An exposed phenylalanine, just past a glycine-rich loop, marked the binding site on the target, an iron-sulfur cluster assembly accessory protein. The binder was an antibody Fv. All structures and effects described here came from computation, and none was measured in the laboratory.

Target sequence: MSIKVTDNAFKRVDELIKLESNPSLVLRVVVDGGGCSGFVYNYALVSSNDITKDDCIIEKDNIKVVIDEISQQLMVDCIIDFIEELGSSYFEIRNPLAKNKCGCGNSFSV

Starting Fv: VH: QVQLVQSGAEVKKPGASVKVSCKASGYTFTFYFMHWVRQAPGQGLEWMGYIFAYIDITKYNEKFKGKATMTSDTSASTAYMELSSLRSDDTAVYYCARPKHNLIAGLYWGQGTTVTVSS VL: DIVMTQSPSTLSASVGDRVTITCKASQSILYPPAWYQQKPGKAPKLLISDASTLESGVPSRFSGSGSGTEFTLTISSLQPDDFATYFCQQLFNYVLTFGQGTKLEIK

Backbone model:
């Protein structure tokens, strides 16, 4: 599998799960239509019961990031990172297939 | 505005085939799934499958595998659904529908194409 | 597969009544359902997305609520135009499932 998750991203997911006090949670990453450049990334903490056999599961230290079969095909060679800057923090996906990005960085087209 | 305009009503005999078209406008065709839904007379709504043209994939409800074939022409922003070996119980209204968002419930519908199969 | 069960199947009511239609999922659903109105010979019309988001041009007497496995569509004061069939719809892993419908009839 060509999708990678950085240590910073796993650390942040762990923090979010702890804040929810629910160790069965996983981070689901989804590529959806409707962004200003065509596609947008969505992130959600979901129950591990939401995981299906066709999900890609990327795991470190029992922290899971899951990506559905269709989103996987739109995220080939992507790196999921967590960025902390002055005044902001956010998940960022570096997608080598993206040809256009919205100014907000949340959408792309290939 | 999102618009889905379907081909006109069809009357067919058993054993024939029919190809329903769905012309999309007001958005970028390849960024959204196109679902097909049927409604038999007096019945509820039944999901048939989808096509996602961006990566050229289809998924069929198992009930319609071998009956329905979904294709698209990206240059014409048009989805197609072909029904083969028609039987009288294929009589229904067939809708194309585009989700508001690919992963959130909520659809924008075409006007429907009535297919009537009678001897 | 997730089954969406609507109740009631048929509802008789008068103009001005408050009515509630319930849609129950066979398991907890991640993405909240949508609601549609359908009149004879017409395509379904989207009323509510994301369990409670009212679509543009839909009268404010329509509202949606719910979470987990149980979701409701409420019409606060029925108007003559509201007599129709209503469907809920969920989405899971790009697969759509519809409730069986609720026919709302004039009493």
């Amino acid at each position: 599998m060509s999708i990678k998750v950085t240590d910073n991203a796993f650390k942040r997911v762990d923090e979010l799960i702890k804040l929810e006090s629910n160790p069965s949670l996983v981070l689901r990453v989804v590529v959806d239509g409707g962004g200003c450049s065509g596609f947008v990334y969505n992130y959600a903490l979901v129950s591990s019961n939401d995981i299906t056999k066709d999900d890609c599961i990327i795991e470190k230290d029992n922290i899971k990031v899951v990506i559905d079969e269709i989103s996987q095909q739109l995220m080939v060679d992507c790196i999921i990172d967590f960025i902390e800057e002055l005044g902001s923090s956010y998940f960022e996906i570096r997608n080598p297939l993206a040809k256009n990005k919205c100014g907000c960085g949340n959408s792309f087209s290939v | 505005q999102v618009q889905l305009v379907q081909s006109g009503a069809e009357v067919k005999k058993p054993g024939a085939s029919v190809k329903v078209s769905c012309k999309a406008s007001g958005y970028t065709f390849t960024f959204y799934f196109m679902h097909w839904v049927r409604q038999a007379p007096g019945q509820g709504l039944e999901w048939m499958g989808y096509i996602f043209a961006y990566i050229d994939i289809t998924k069929y409800n198992e009930k319609f595998k071998g009956k329905a074939t979904m294709t698209s022409d990206t240059s014409a922003s048009t989805a197609y659904m072909e029904l083969s070996s028609l039987r009288s119980d294929d009589t229904a209204v067939y809708y194309c529908a585009r989700p508001k968002h690919n992963l959130i419930a909520g659809l924008y519908w075409g006007q429907g194409t009535t297919v009537t199969v009678s001897s | 597969d997730i089954v969406m069960t609507q109740s009631p199947s048929t509802l008789s009511a008068s103009v001005g009544d408050r009515v509630t239609i319930t849609c129950k999922a066979s398991q907890s659903i991640l993405y909240p359902p949508a609601w549609y109105q359908q009149k004879p010979g017409k395509a379904p019309k989207l009323l509510i997305s994301d369990a409670s988001t009212l679509e543009s041009g839909v009268p404010s007497r329509f509202s949606g609520s719910g979470s987990g496995t149980e979701f409701t569509l409420t019409i606060s004061s029925l108007q003559p135009d509201d007599f129709a069939t209503y469907f809920c719809q969920q989405l899971f892993n790009y697969v759509l499932t519809f409730g069986q419908g609720t026919k709302l009839e004039i009493k």

The prefixes H: and L: denote the binder's heavy and light chains, and target residues carry no prefix. Numbering runs sequentially along each chain and follows no antibody convention. Each round compared one replacement with the incumbent, the best design up to that point.

## Round 1: L:Tyr94His

L:Tyr94, in CDR-L3, hydrogen-bonded to Asp68 and rested against both Asp68 and Ile70. With histidine in its place, predicted affinity fell sharply. No reliable pose emerged, but the shorter ring may have been unable to span both partners.

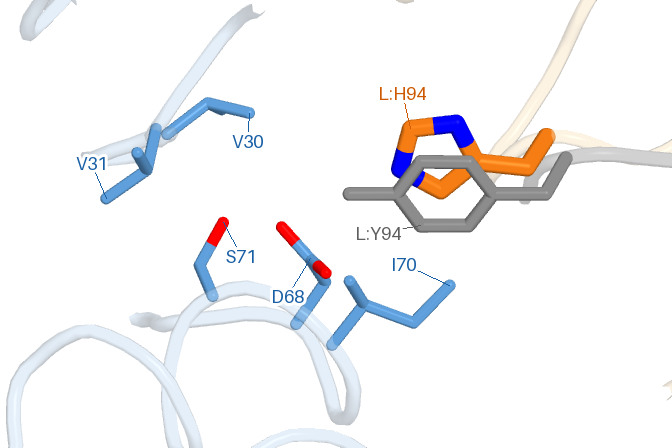
L:Tyr94His near Asp68 and Ile70, with the old side chain in gray, the new one in orange and target residues in blue. Throughout, dashed lines are the polar contacts of just the one model drawn; the text counts only contacts that most of the models share.

## Round 2: L:Tyr94Trp

Tryptophan next replaced the same tyrosine beside Asp68 and Ile70. The variant was a poorer predicted binder. Its placement was uncertain, though the result suggested that a large ring could not substitute for tyrosine's shape and hydroxyl.

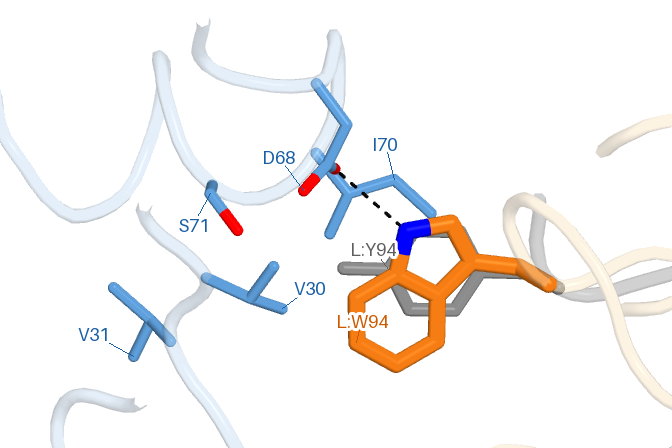
L:Tyr94Trp with Val30, Asp68 and Ile70.

## Round 3: H:Phe31Met

Methionine replaced H:Phe31 of CDR-H1, which lay against Ser37, Gly38 and Phe39. The change was predicted to be harmless, without displacing the incumbent. Methionine still reached Gly38 and Phe39, so a flexible nonpolar chain apparently sufficed.

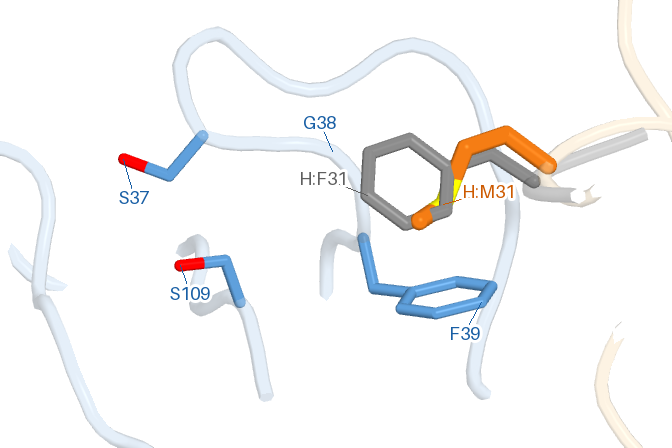
H:Phe31Met beside Ser37, Gly38 and Phe39.

## Round 4: H:Tyr54Leu

In CDR-H2, H:Tyr54 leaned on Phe39 and Leu74. Leucine here was predicted to diminish binding. The complex could not be modelled with confidence, but leucine plausibly covered this hydrophobic patch less well than a broad ring.

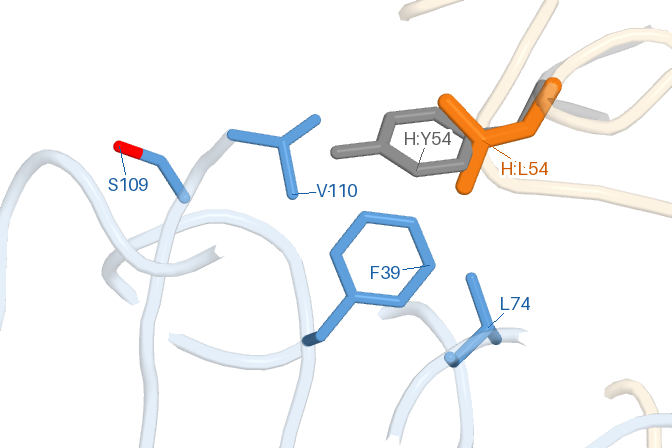
H:Tyr54Leu with Phe39, Leu74 and Val110.

## Round 5: H:Phe52Ile

Isoleucine replaced H:Phe52, whose ring touched Phe39, Ile70 and Leu74. This was predicted to be very harmful. No dependable pose was obtained; a short, branched side chain probably could not bridge Phe39 and the two helix residues.

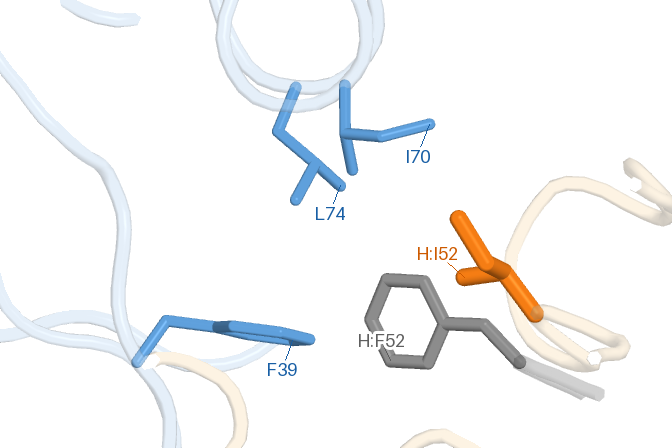
H:Phe52Ile among Phe39, Ile70 and Leu74.

## Round 6: L:Phe92His

L:Phe92, which sat against Thr52, became histidine. Predicted affinity was essentially unchanged, and the incumbent stayed. Histidine only grazed Asp50, suggesting that the Thr52 contact had contributed little.

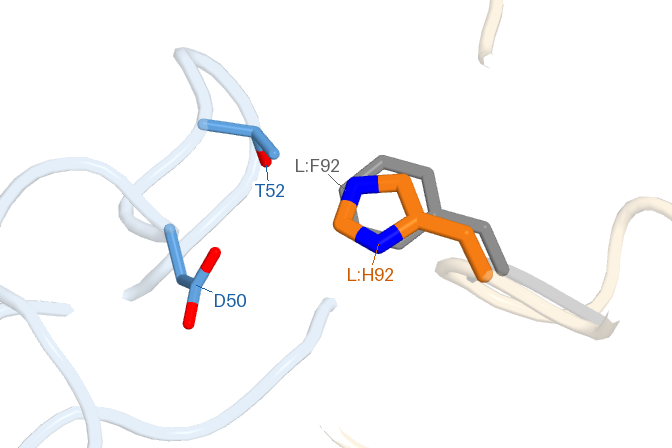
L:Phe92His near Asp50 and Thr52.

## Round 7: H:Phe33Met

Methionine took the place of H:Phe33, which contacted Ile70. The replacement was predicted to be harmless but was not carried forward. Methionine kept the Ile70 contact, which apparently needed no ring. Elsewhere, the backbone hydrogen bond from H:Leu103 to Asp32 disappeared at no evident net cost.

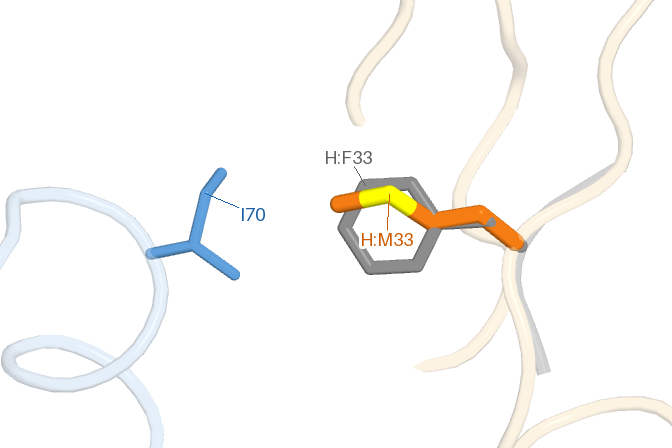
H:Phe33Met beside Ile70.

## Round 8: L:Tyr94Arg

Arginine replaced L:Tyr94, the partner of Asp68 and Ile70. Predicted affinity fell. Although arginine can pair with aspartate, no trustworthy pose showed this, and any attraction presumably failed to repay the loss of tyrosine's fit.

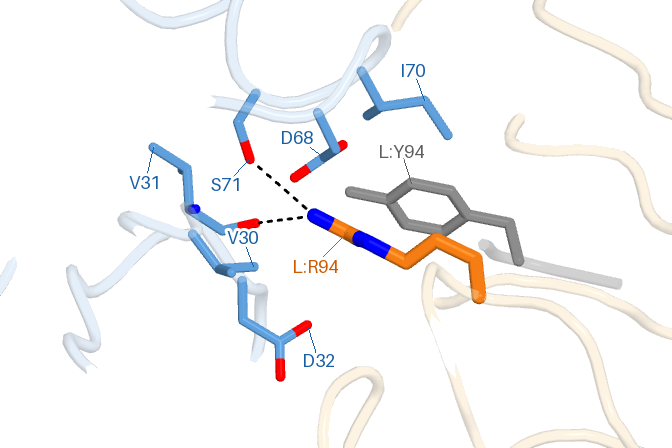
L:Tyr94Arg with Asp32, Asp68 and Ile70.

## Round 9: H:Leu103Asp

H:Leu103, in CDR-H3, touched Val30 and hydrogen-bonded through its backbone to Asp32. Aspartate here gave a better predicted binder, which became the incumbent.

The new residue still touched Val30, but it lost the backbone bond and put a negative charge near Asp32, normally an unfavorable arrangement. Meanwhile, H:His101 gained a hydrogen bond to Asp32. The benefit may therefore have come indirectly, through an adjustment of the loop.

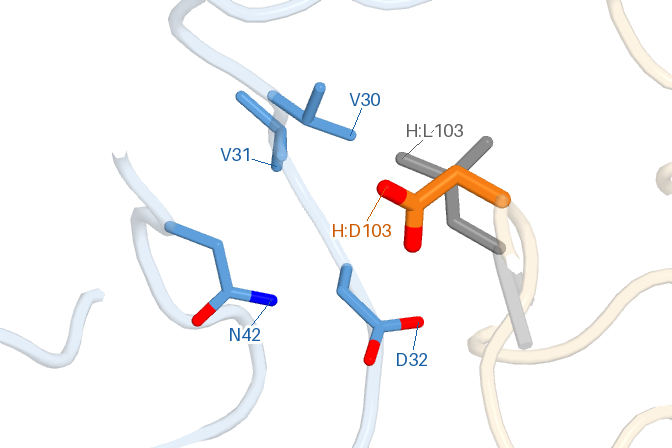
H:Leu103Asp near Val30, Asp32 and Asn42.

## Round 10: L:Tyr94Ile

On the new incumbent, isoleucine replaced L:Tyr94 at Asp68 and Ile70. It was predicted to diminish binding greatly, and the pose was unresolved. Both shorter substitutes, histidine and isoleucine, had cost more than tryptophan or arginine, hinting that reach mattered alongside hydrogen bonding.

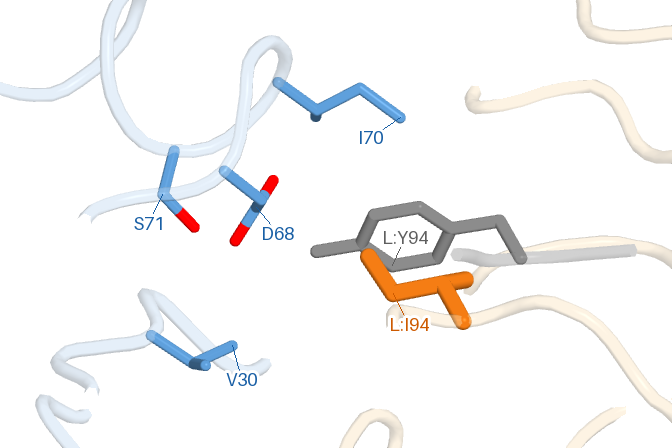
L:Tyr94Ile with Asp68, Ile70 and Ser71.

## Round 11: H:Ile104Arg

H:Ile104 of CDR-H3 had no consistent contact with the target. Arginine in its place was predicted to boost binding and was retained. It merely brushed Asn42, too little to explain the gain. A positive charge may have suited the acidic surroundings.

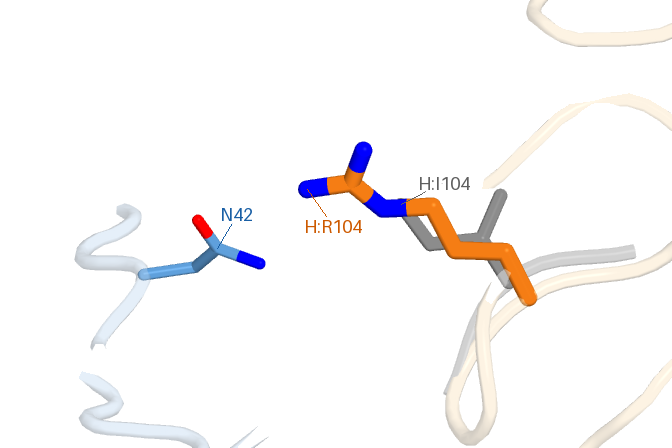
H:Ile104Arg near Asn42.

## Round 12: H:Asn102Trp

Tryptophan replaced H:Asn102, whose backbone hydrogen-bonded to Asp32. The change was predicted to be harmful. Tryptophan preserved that bond and pressed against Val31, Asp32, Gly33, Phe39 and Leu74, but H:Phe52 lost its hold on Phe39 and Leu74. The bulky newcomer seemed to compete for surface that was already well covered.

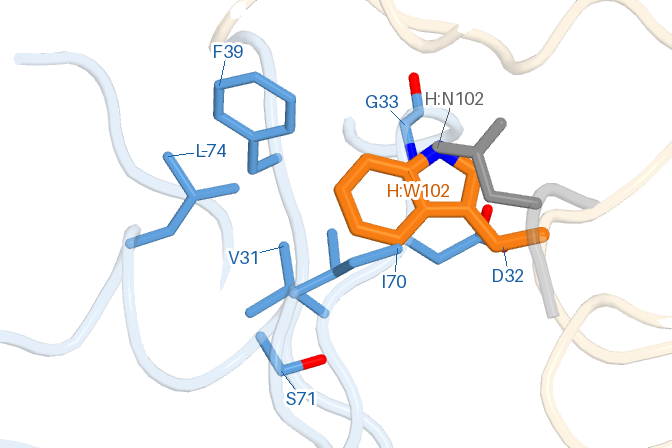
H:Asn102Trp among Asp32, Gly33, Phe39 and Leu74.

## Round 13: L:Leu30Arg

L:Leu30 of CDR-L1, which rested on Val46, became arginine. Predicted affinity rose, and this variant took over as incumbent.

Arginine lay along Arg28 and Asp50, forming a salt bridge with Asp50 and a hydrogen bond to its backbone. These interactions probably outweighed repulsion from Arg28. Across the interface, H:Tyr54 also gained contact with Val110.

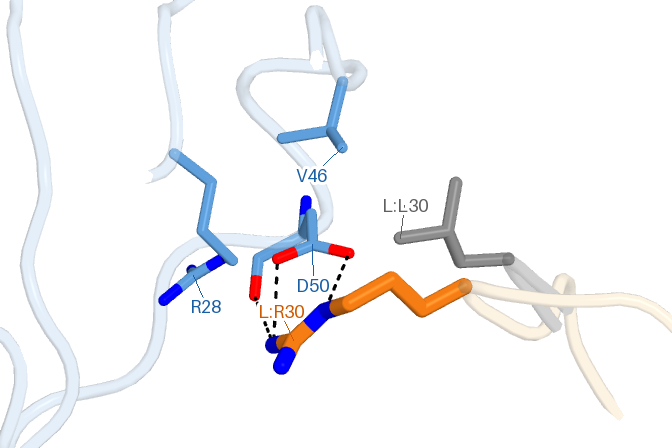
L:Leu30Arg with Arg28, Val46 and Asp50.

## Round 14: H:Tyr54Leu

Leucine again replaced H:Tyr54, which now touched Val110 as well as Phe39 and Leu74. The result was a far poorer predicted binder. Leucine kept Phe39 and Leu74 but missed Val110, and H:Phe52 parted from Phe39. Tyrosine thus seemed both to extend the covered patch and to support its aromatic neighbor.

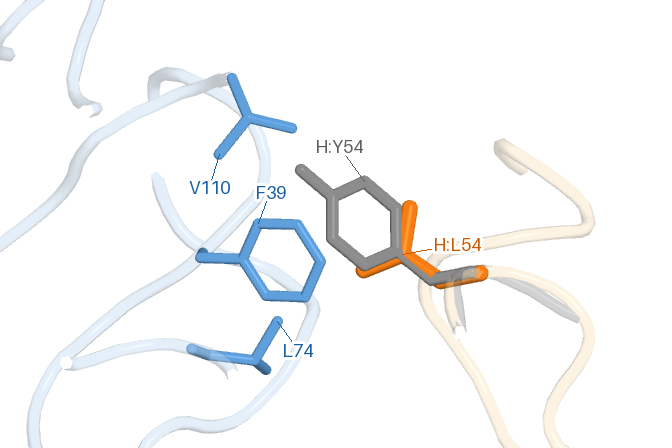
H:Tyr54Leu beside Phe39, Leu74 and Val110.

## Round 15: H:Phe33Leu

H:Phe33, still against Ile70, was exchanged for leucine. Predicted affinity held about level, so phenylalanine remained. Leucine maintained the contact, and H:Tyr50 also settled against Ile70. As with methionine, nonpolar bulk appeared to be enough.

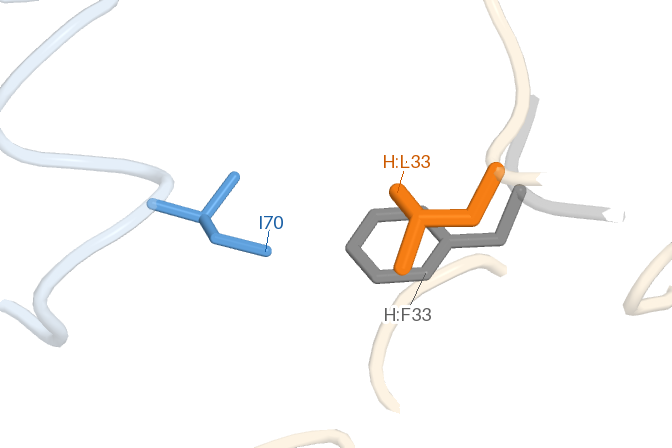
H:Phe33Leu next to Ile70.

## Round 16: H:Phe31Lys

Lysine replaced H:Phe31, which in the incumbent covered Gly38 and Phe39. This was predicted to diminish binding. Lysine touched only Phe39, and H:Tyr54 lost Val110. Since methionine had been tolerated, the charge was a likelier cause than the missing ring.

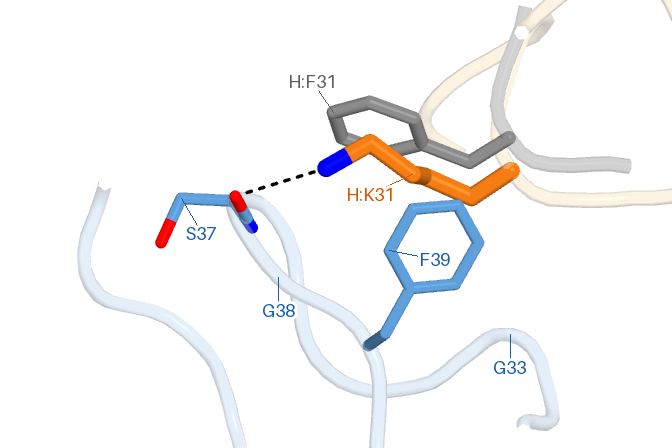
H:Phe31Lys near Ser37, Gly38 and Phe39.

## The resulting design

The best design carried H:Leu103Asp + H:Ile104Arg + L:Leu30Arg. It was a far better predicted binder than the start, although its interface was modelled with only moderate confidence.

Final Fv: VH: QVQLVQSGAEVKKPGASVKVSCKASGYTFTFYFMHWVRQAPGQGLEWMGYIFAYIDITKYNEKFKGKATMTSDTSASTAYMELSSLRSDDTAVYYCARPKHNDRAGLYWGQGTTVTVSS VL: DIVMTQSPSTLSASVGDRVTITCKASQSIRYPPAWYQQKPGKAPKLLISDASTLESGVPSRFSGSGSGTEFTLTISSLQPDDFATYFCQQLFNYVLTFGQGTKLEIK

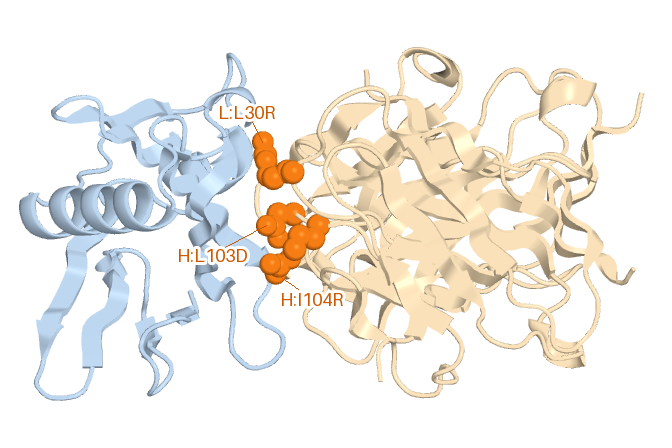
The final complex, with the target in pale blue, the binder in pale orange and side chains that differ from the start as orange spheres.

The predictions favored an aromatic core: H:Phe52 and H:Tyr54 over the patch around Phe39 and Leu74, and L:Tyr94 with its ring on Ile70 and a hydrogen bond to Asp68. Other positions were less demanding. H:Phe31 tolerated methionine, H:Phe33 methionine or leucine, and L:Phe92 histidine.

Around that core, the predictions preferred charged side chains to the original aliphatic ones: L:Arg30 paired with Asp50, and H:Asp103 and H:Arg104 in CDR-H3, whose benefits were less clearly explained. They argued against replacing L:Tyr94, trading the rings of H:Phe52 or H:Tyr54 for smaller aliphatic groups, putting lysine at H:31 beside Phe39, or crowding the core with tryptophan at H:102.